Side-chain swaps in a nanobody against a Rap1a immunity protein domain

The target, a Rap1a immunity protein domain-containing protein from Alphaproteobacteria, posed a problem of mixed chemistry. Its largely helical site set acidic side chains, which are costly to strip of water, beside aromatic and other nonpolar groups, and a binder had to accommodate both. All structures and outcomes here were computed rather than measured, so experiments might disagree.

Target sequence: MILAGGMIVSSTGAAQALTADDVLNNMTTDQRYSYIAGVVGGLAYSRYLREQPDQAGMSCIYDWYHDAETDSWPQIATWFARHPDRQVEPLLYVLIKRECGE

Starting nanobody: EVQLVESGGGLVQAGGSLRLSCAASGFTVGSYKVGWYRQAPGKQRVVVASIRSFGVTYYPDSVKGRFTISRDNAKNTVYLQMNSLKPEDTAVYYCAKLGYEIFGRETHWGQGTQVTVSS

A model of the two together, with the target as the first chain:
Amino acid sequence: MILAGGMIVSSTGAAQALTADDVLNNMTTDQRYSYIAGVVGGLAYSRYLREQPDQAGMSCIYDWYHDAETDSWPQIATWFARHPDRQVEPLLYVLIKRECGE
Amino acid sequence: EVQLVESGGGLVQAGGSLRLSCAASGFTVGSYKVGWYRQAPGKQRVVVASIRSFGVTYYPDSVKGRFTISRDNAKNTVYLQMNSLKPEDTAVYYCAKLGYEIFGRETHWGQGTQVTVSS
């Protein structure tokens, strides 16, 4: 069963979270960008709330995701392809932990 | 208050080497992205090296293999080792703290240090 984040409300299952396969295979480029950017932004701000007034963790997450010099999408896509049945949020968290620590 | 103070610039013959230093205060260099940029007269300021908080480095092709960015977290200092210098490397070199802050993207620059490579 396939859910589109923010665009649908239907069918049984975990409507609040999408899998890596949904992102890789069932989204347009614009949908994918919006969904991933939203999750990353939420994780970055949550990190700031936990560590405030220290901004280093939040800054690292945004630097990783938005870095013009090292494109993060190939890294994300490769990781998602290895785990197509897993939810997007934990998979992105693993990458963030690797790139920016706890 | 974030401050970055570059040093180590000067005049050098083509083929020579220089090591630039960037002494930082007001933040920990190991926790943020830091970069070296250069600006030749009449040109845009462009990146020549950067290092992210977890050690990933970047170099444009024009300097790759010749320039090396490194840092000493104990001294809170970032370095740029420049080898095999060419006249086209002549520029003012700037150190920068990069990255996002709670109120948006903010870059903090040093005053710059002149590097002149004569042929």

Residues were numbered sequentially along each chain, not by an antibody scheme. In the starting model, all three binding loops (CDR1, CDR2 and CDR3) reached the target. Each trial was built on, and compared with, the best design up to that point, called the parent.

Trial 1. G99->R/I102->L, both in CDR3, was predicted to be severely damaging. In the parent, binder G99 grazed target S59 and D63, while binder I102 lay against target Y45, Y48, Q55 and M58 and made a backbone hydrogen bond to Q55. The variant could not be placed reliably. A bulky arginine may not have fitted where glycine sat, but the leucine could also have been responsible. The parent was kept.

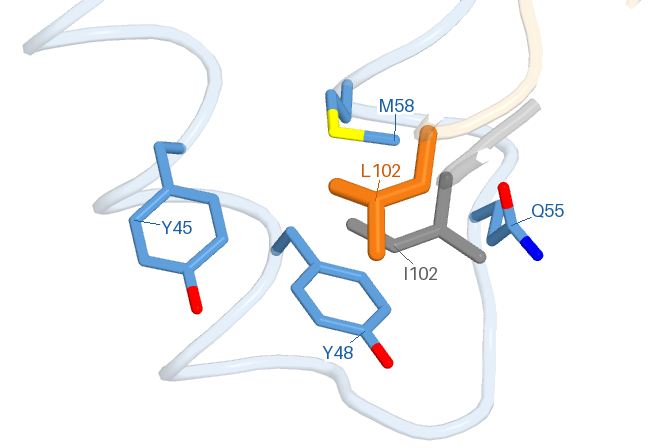
The I102->L swap beside target Y45, Y48, Q55 and M58, with the old side chain gray, the new one orange and target residues blue. The close-ups each come from a single predicted structure, whose polar contacts are dashed; the text follows the consensus of the predictions, so the two can differ.

Trial 2. With F54->S in CDR2, predicted affinity increased. The phenylalanine had rested on target C60, E99, C100 and G101. Serine kept only the E99 contact but added a hydrogen bond to it, and binder K33 and R52 both gained packing against target D63. A small hydroxyl probably suited the neighboring carboxylate better than a nonpolar ring did. This variant became the parent.

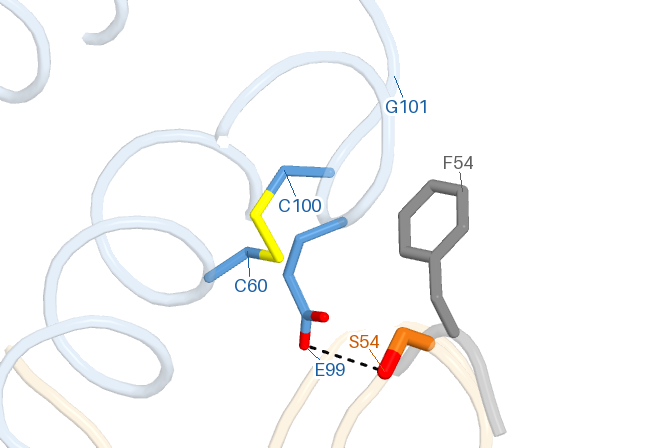
The F54->S swap with target C60, E99, C100 and G101.

Trial 3. R52->E in CDR2 had a strongly negative predicted effect. The arginine had formed salt bridges with target D67 and E99, hydrogen-bonded to T70 and leaned on D63. No trustworthy binding arrangement emerged for the variant. Reversing the charge between two acidic groups presumably turned attraction into repulsion, and the swap was dropped.

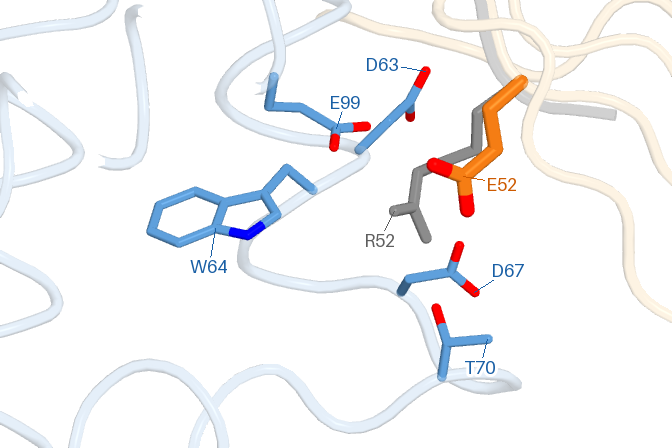
The R52->E swap, overlaid on the parent's pose, with target D63, W64, D67, T70 and E99.

Trial 4. E101->N in CDR3 was computed to be favorable. Both side chains only brushed target Q55 and M58, so the contacts did not explain the gain. Removing a negative charge from a loop facing an acidic surface may have helped, since electrostatic forces act beyond touching distance. The swap was carried forward.

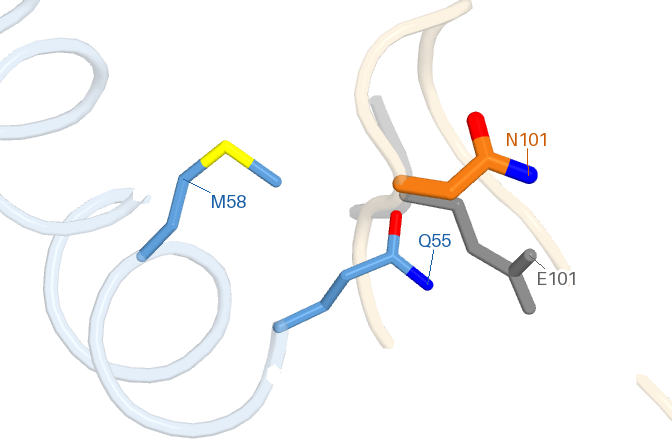
The E101->N swap with target Q55 and M58.

Trial 5. T107->V in CDR3 was predicted to be harmless, leaving the design about level with the parent. Neither residue made lasting contact with the target, which may be why trading a hydroxyl for a methyl mattered little. A hydrogen bond from binder S50 to target E69 appeared without evident benefit. The parent was retained.

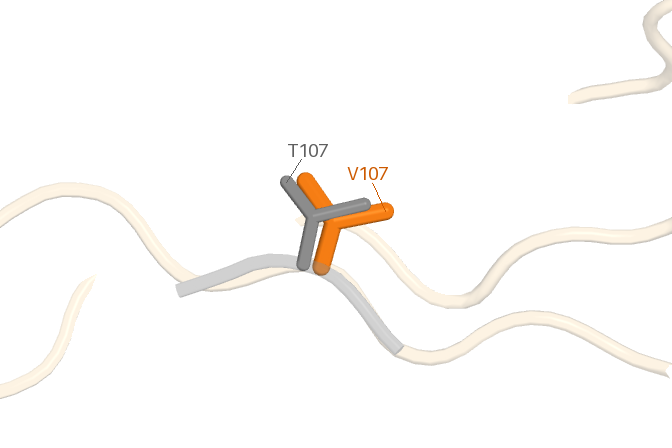
The T107->V swap, with no target residue near enough to draw.

Trial 6. V34->T/Y100->F, in CDR1 and CDR3, was predicted to be advantageous. Binder position 34 had no stable target contact either way. Binder F100 preserved the tyrosine's backbone hydrogen bond to target S59 and its packing against Y62 and D63, but no longer met H66. Binder R105 gained a hydrogen bond to the backbone of target H66, while binder R52 lost its bond to target T70. Neither swap could be credited alone, and both passed into the new parent.

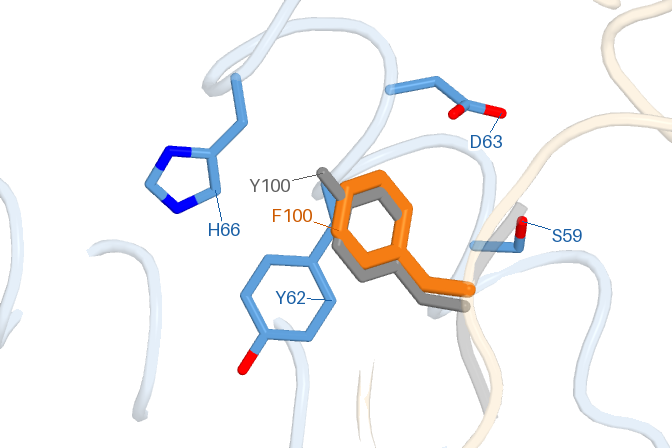
The Y100->F swap with target S59, Y62, D63 and H66.

Trial 7. With K33->R/S53->G, in CDR1 and CDR2, predicted affinity decreased. Arginine kept the lysine's salt bridges to target D67 and E69 and added one to D63, but binder R52 lost its packing against target D63 and W64. Glycine gave up the serine's faint contact with target C60. Crowding between the arginines or a looser CDR2 might have outweighed the extra salt bridge. Neither swap was kept.

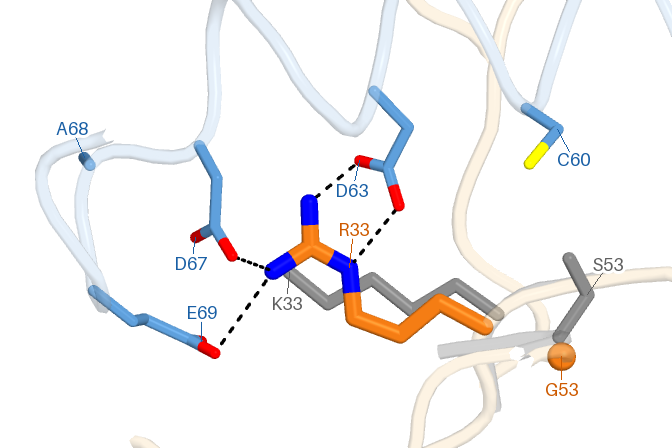
The K33->R/S53->G swaps with target C60, D63, D67, A68 and E69.

Trial 8. S31->F in CDR1 was computed to be unfavorable. Serine had scarcely reached target A56, whereas phenylalanine packed against it, so the contacts alone did not account for the decline. An alanine offers little surface, and much of the ring may have remained exposed to water. The parent stood.

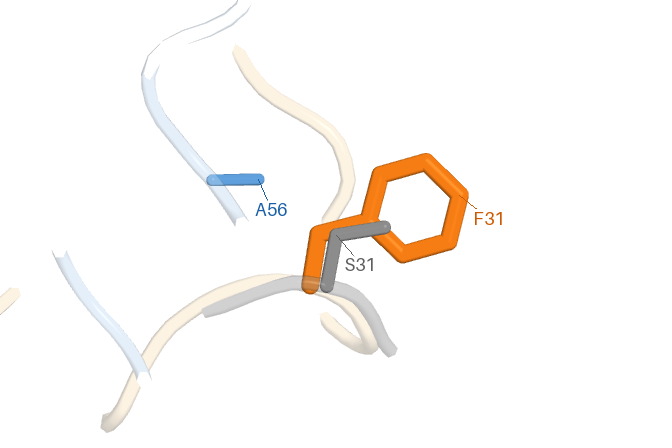
The S31->F swap with target A56.

Trial 9. F100->P in CDR3 was predicted to be very harmful. Proline touched target S59 and Y62 but lost the packing against D63 and the backbone hydrogen bond to S59. Among other shifts, binder R105 traded its bond to target H66 for a salt bridge with D63. Proline lacks an amide hydrogen and restricts the backbone, which plausibly compounded the loss of the aromatic ring. The swap was discarded.

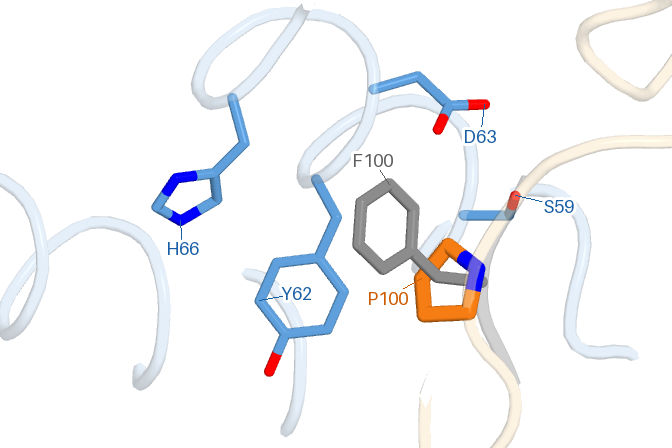
The F100->P swap with target S59, Y62, D63 and H66.

Trial 10. The predicted effect of F100->K was negative. Lysine lost the ring's packing against target Y62 and D63, and its backbone bonded to D63 instead of S59. Binder N101 gained contacts with target Q55 and M58, but binder I102 left target Y48 and binder R105 released target H66. Even at this acidic site, a positive charge apparently could not replace the ring. The parent was unchanged.

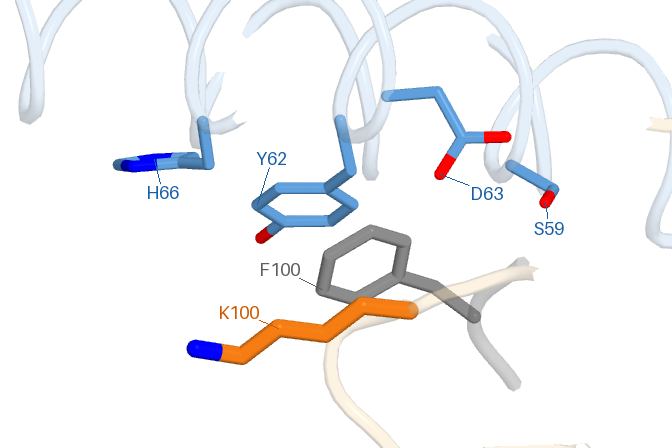
The F100->K swap with target S59, Y62, D63 and H66.

Trial 11. Y58->Q/I102->Y, in CDR2 and CDR3, sharply decreased predicted affinity. Binder Y58 had lain against target E69, whereas glutamine hydrogen-bonded to D67, and the salt bridge from binder K33 to target E69 disappeared. Binder Y102 reached target Y45 but gave up the isoleucine's contacts with Y48 and M58 and its backbone bond to Q55. The larger ring may have fitted poorly, though both swaps disturbed contacts and neither could be blamed alone. Both were dropped.

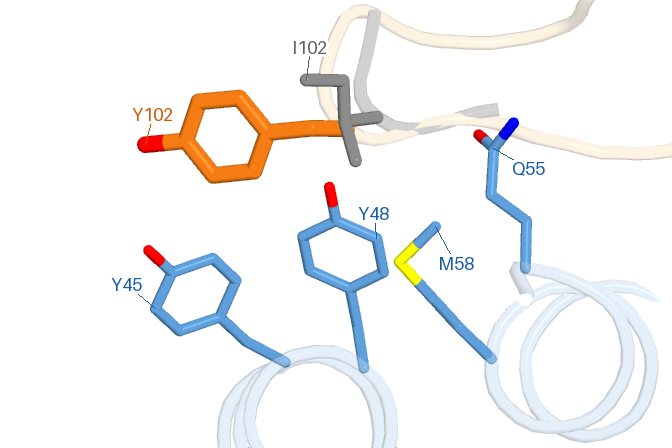
The I102->Y swap with target Y45, Y48, Q55 and M58.

Trial 12. Y32->W/F100->Y, in CDR1 and CDR3, was predicted to be tolerated, with little net change. Tryptophan lost the hydrogen bond from binder Y32 to the backbone of target A56, but covered Q55 as well as A56 and S59. Binder Y100 kept the phenylalanine's contacts and added packing against target S59 and H66. The two aromatic exchanges may each have been mild, or may have offset one another. The parent stayed.

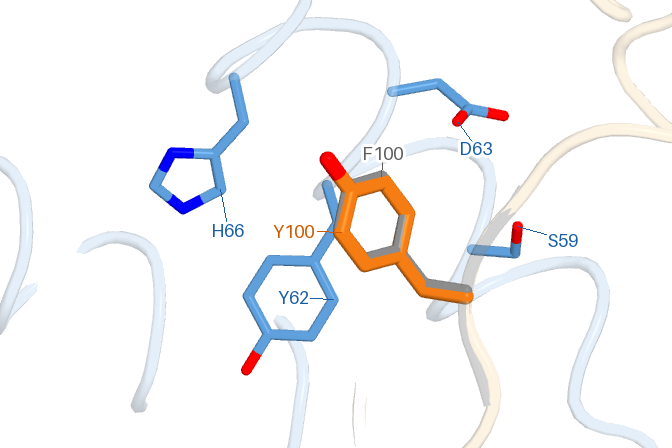
The F100->Y swap with target S59, Y62, D63 and H66.

Trial 13. R52->S/S53->Y in CDR2 was computed to be highly unfavorable. Binder S52 only skimmed target E99, forfeiting the arginine's salt bridges to D67 and E99 and its packing against D63 and W64. Binder Y53 spread over target C60, E99 and C100, while binder Y32 lost its hydrogen bond to target A56. The added packing seemingly could not make up for the lost charge pairing, although the tyrosine may have carried its own cost. The pair was set aside.

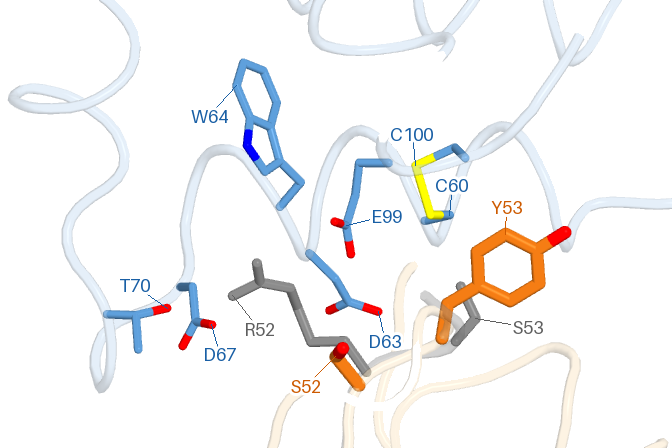
The R52->S/S53->Y swaps with target C60, D63, W64, D67, T70, E99 and C100.

Trial 14. F100->T in CDR3 was predicted to be damaging. Threonine retained the backbone bond to target S59 and the contact with Y62, but not that with D63. Binder K33 and R52 also stopped packing against target D63, and R52 against target W64. The backbone bond thus seemed insufficient by itself, and a ring here may have helped seat neighboring side chains. Phenylalanine was kept.

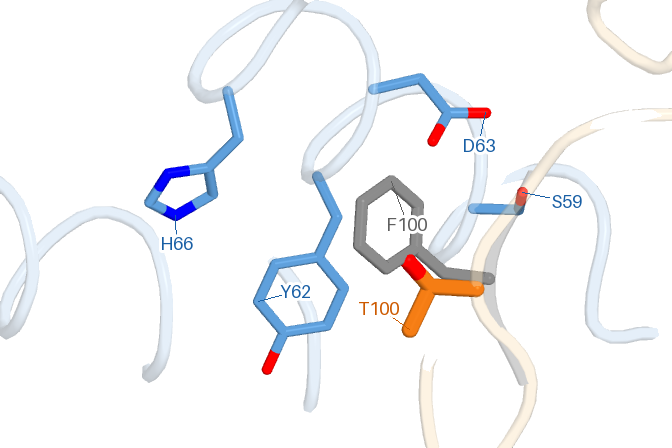
The F100->T swap with target S59, Y62, D63 and H66.

Trial 15. For R105->L in CDR3, the predicted effect was negative. Arginine had hydrogen-bonded to the backbone of target H66, whereas leucine found no lasting partner. That bond had also vanished in trial 12 at no net cost, so the loss of positive charge near an acidic surface may have mattered as well. The arginine stayed.

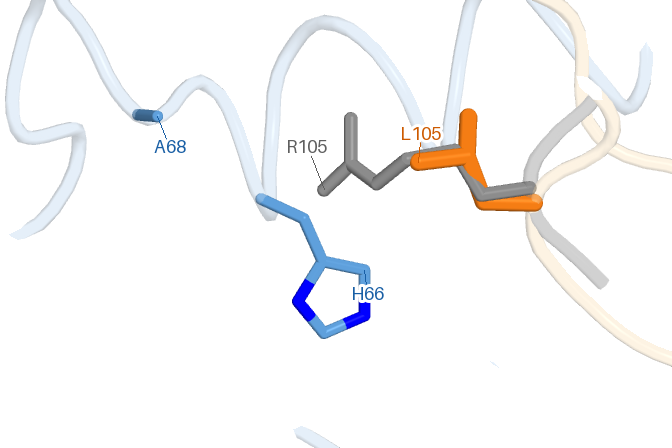
The R105->L swap with target H66 and A68.

Trial 16. K33->Y/N101->T, in CDR1 and CDR3, was predicted to be severely harmful. Tyrosine lay against target D63 and D67 and hydrogen-bonded to D67, but the lysine's salt bridges to D67 and E69 were gone. Binder T101, like the asparagine, hardly touched target Q55 and M58. The lost charge was the likelier cause, though neither swap was tested alone. Neither was adopted.

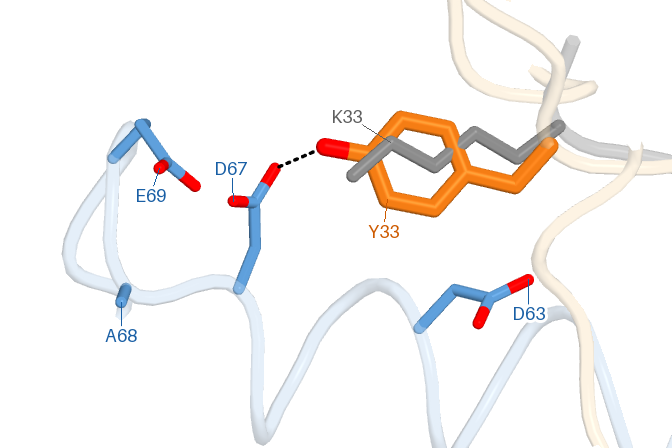
The K33->Y swap with target D63, D67, A68 and E69.

Trial 17. After Y32->M in CDR1, predicted affinity decreased. Methionine still sat against target A56 and S59 but lacked the tyrosine's hydrogen bond to the A56 backbone. Tryptophan had also lacked it in the tolerated pair of trial 12, which suggested that a broad, rigid ring counted too. The parent was kept.

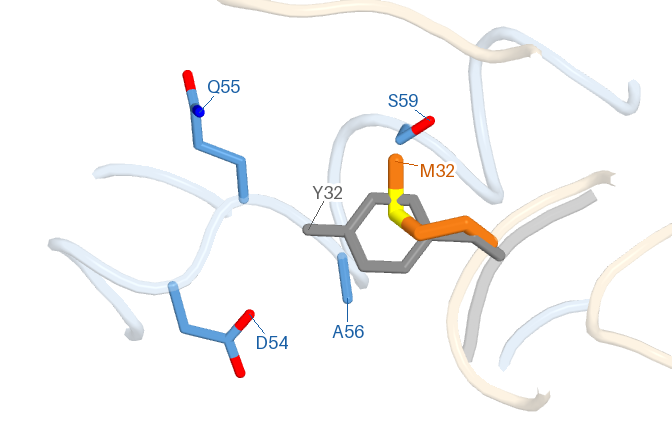
The Y32->M swap with target D54, Q55, A56 and S59.

Trial 18. K33->R/F100->M, in CDR1 and CDR3, was computed to be strongly unfavorable. Arginine reproduced the lysine's contacts. Methionine lay against target Y62 and H66, and its backbone bond moved from S59 to D63. As in trial 7, which shared K33->R, binder R52 lost its packing against target D63 and W64. A disturbed R52 and a shifted CDR3 may both have contributed, and the pair was rejected.

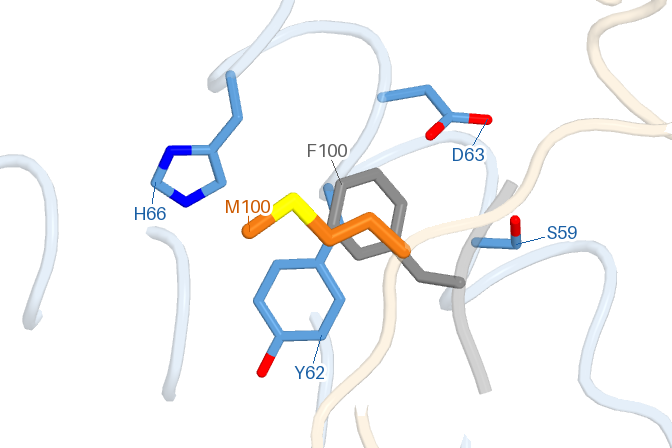
The F100->M swap with target S59, Y62, D63 and H66.

The best design overall came from trial 6 and carried V34->T/F54->S/Y100->F/E101->N. Its predicted binding was far better than that of the start, and its interface was modelled with confidence.

Final nanobody: EVQLVESGGGLVQAGGSLRLSCAASGFTVGSYKTGWYRQAPGKQRVVVASIRSSGVTYYPDSVKGRFTISRDNAKNTVYLQMNSLKPEDTAVYYCAKLGFNIFGRETHWGQGTQVTVSS

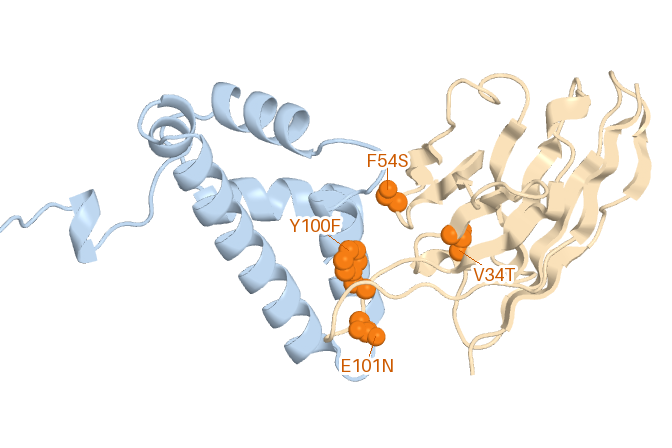
The whole final complex, with the target pale blue, the binder pale orange and the side chains that differ from the start as orange spheres.

Against this target, the predictions favored well-placed positive charge facing the acidic residues. Binder R52 paired with target D67 and E99, binder K33 paired with target D67 and E69, and binder R105 reached the backbone of target H66. Every variant that replaced one of these fared worse, including those with arginine for lysine, although K33 was never changed alone. They also favored a small polar serine over phenylalanine at binder position 54, and neutral asparagine over glutamate at 101.

Along the helical surface, the favored designs had aromatic rings at binder position 32, against target A56 and S59, and at binder position 100, against target Y62 and D63 with a backbone bond to S59. They retained binder I102 against target Y48 and M58, and binder Y58 against target E69, though the evidence for those came only from paired swaps. The predictions argued against negative charge at binder position 52, a bulky phenylalanine at 31, and the nonaromatic residues tried at 32 and 100, particularly proline at 100.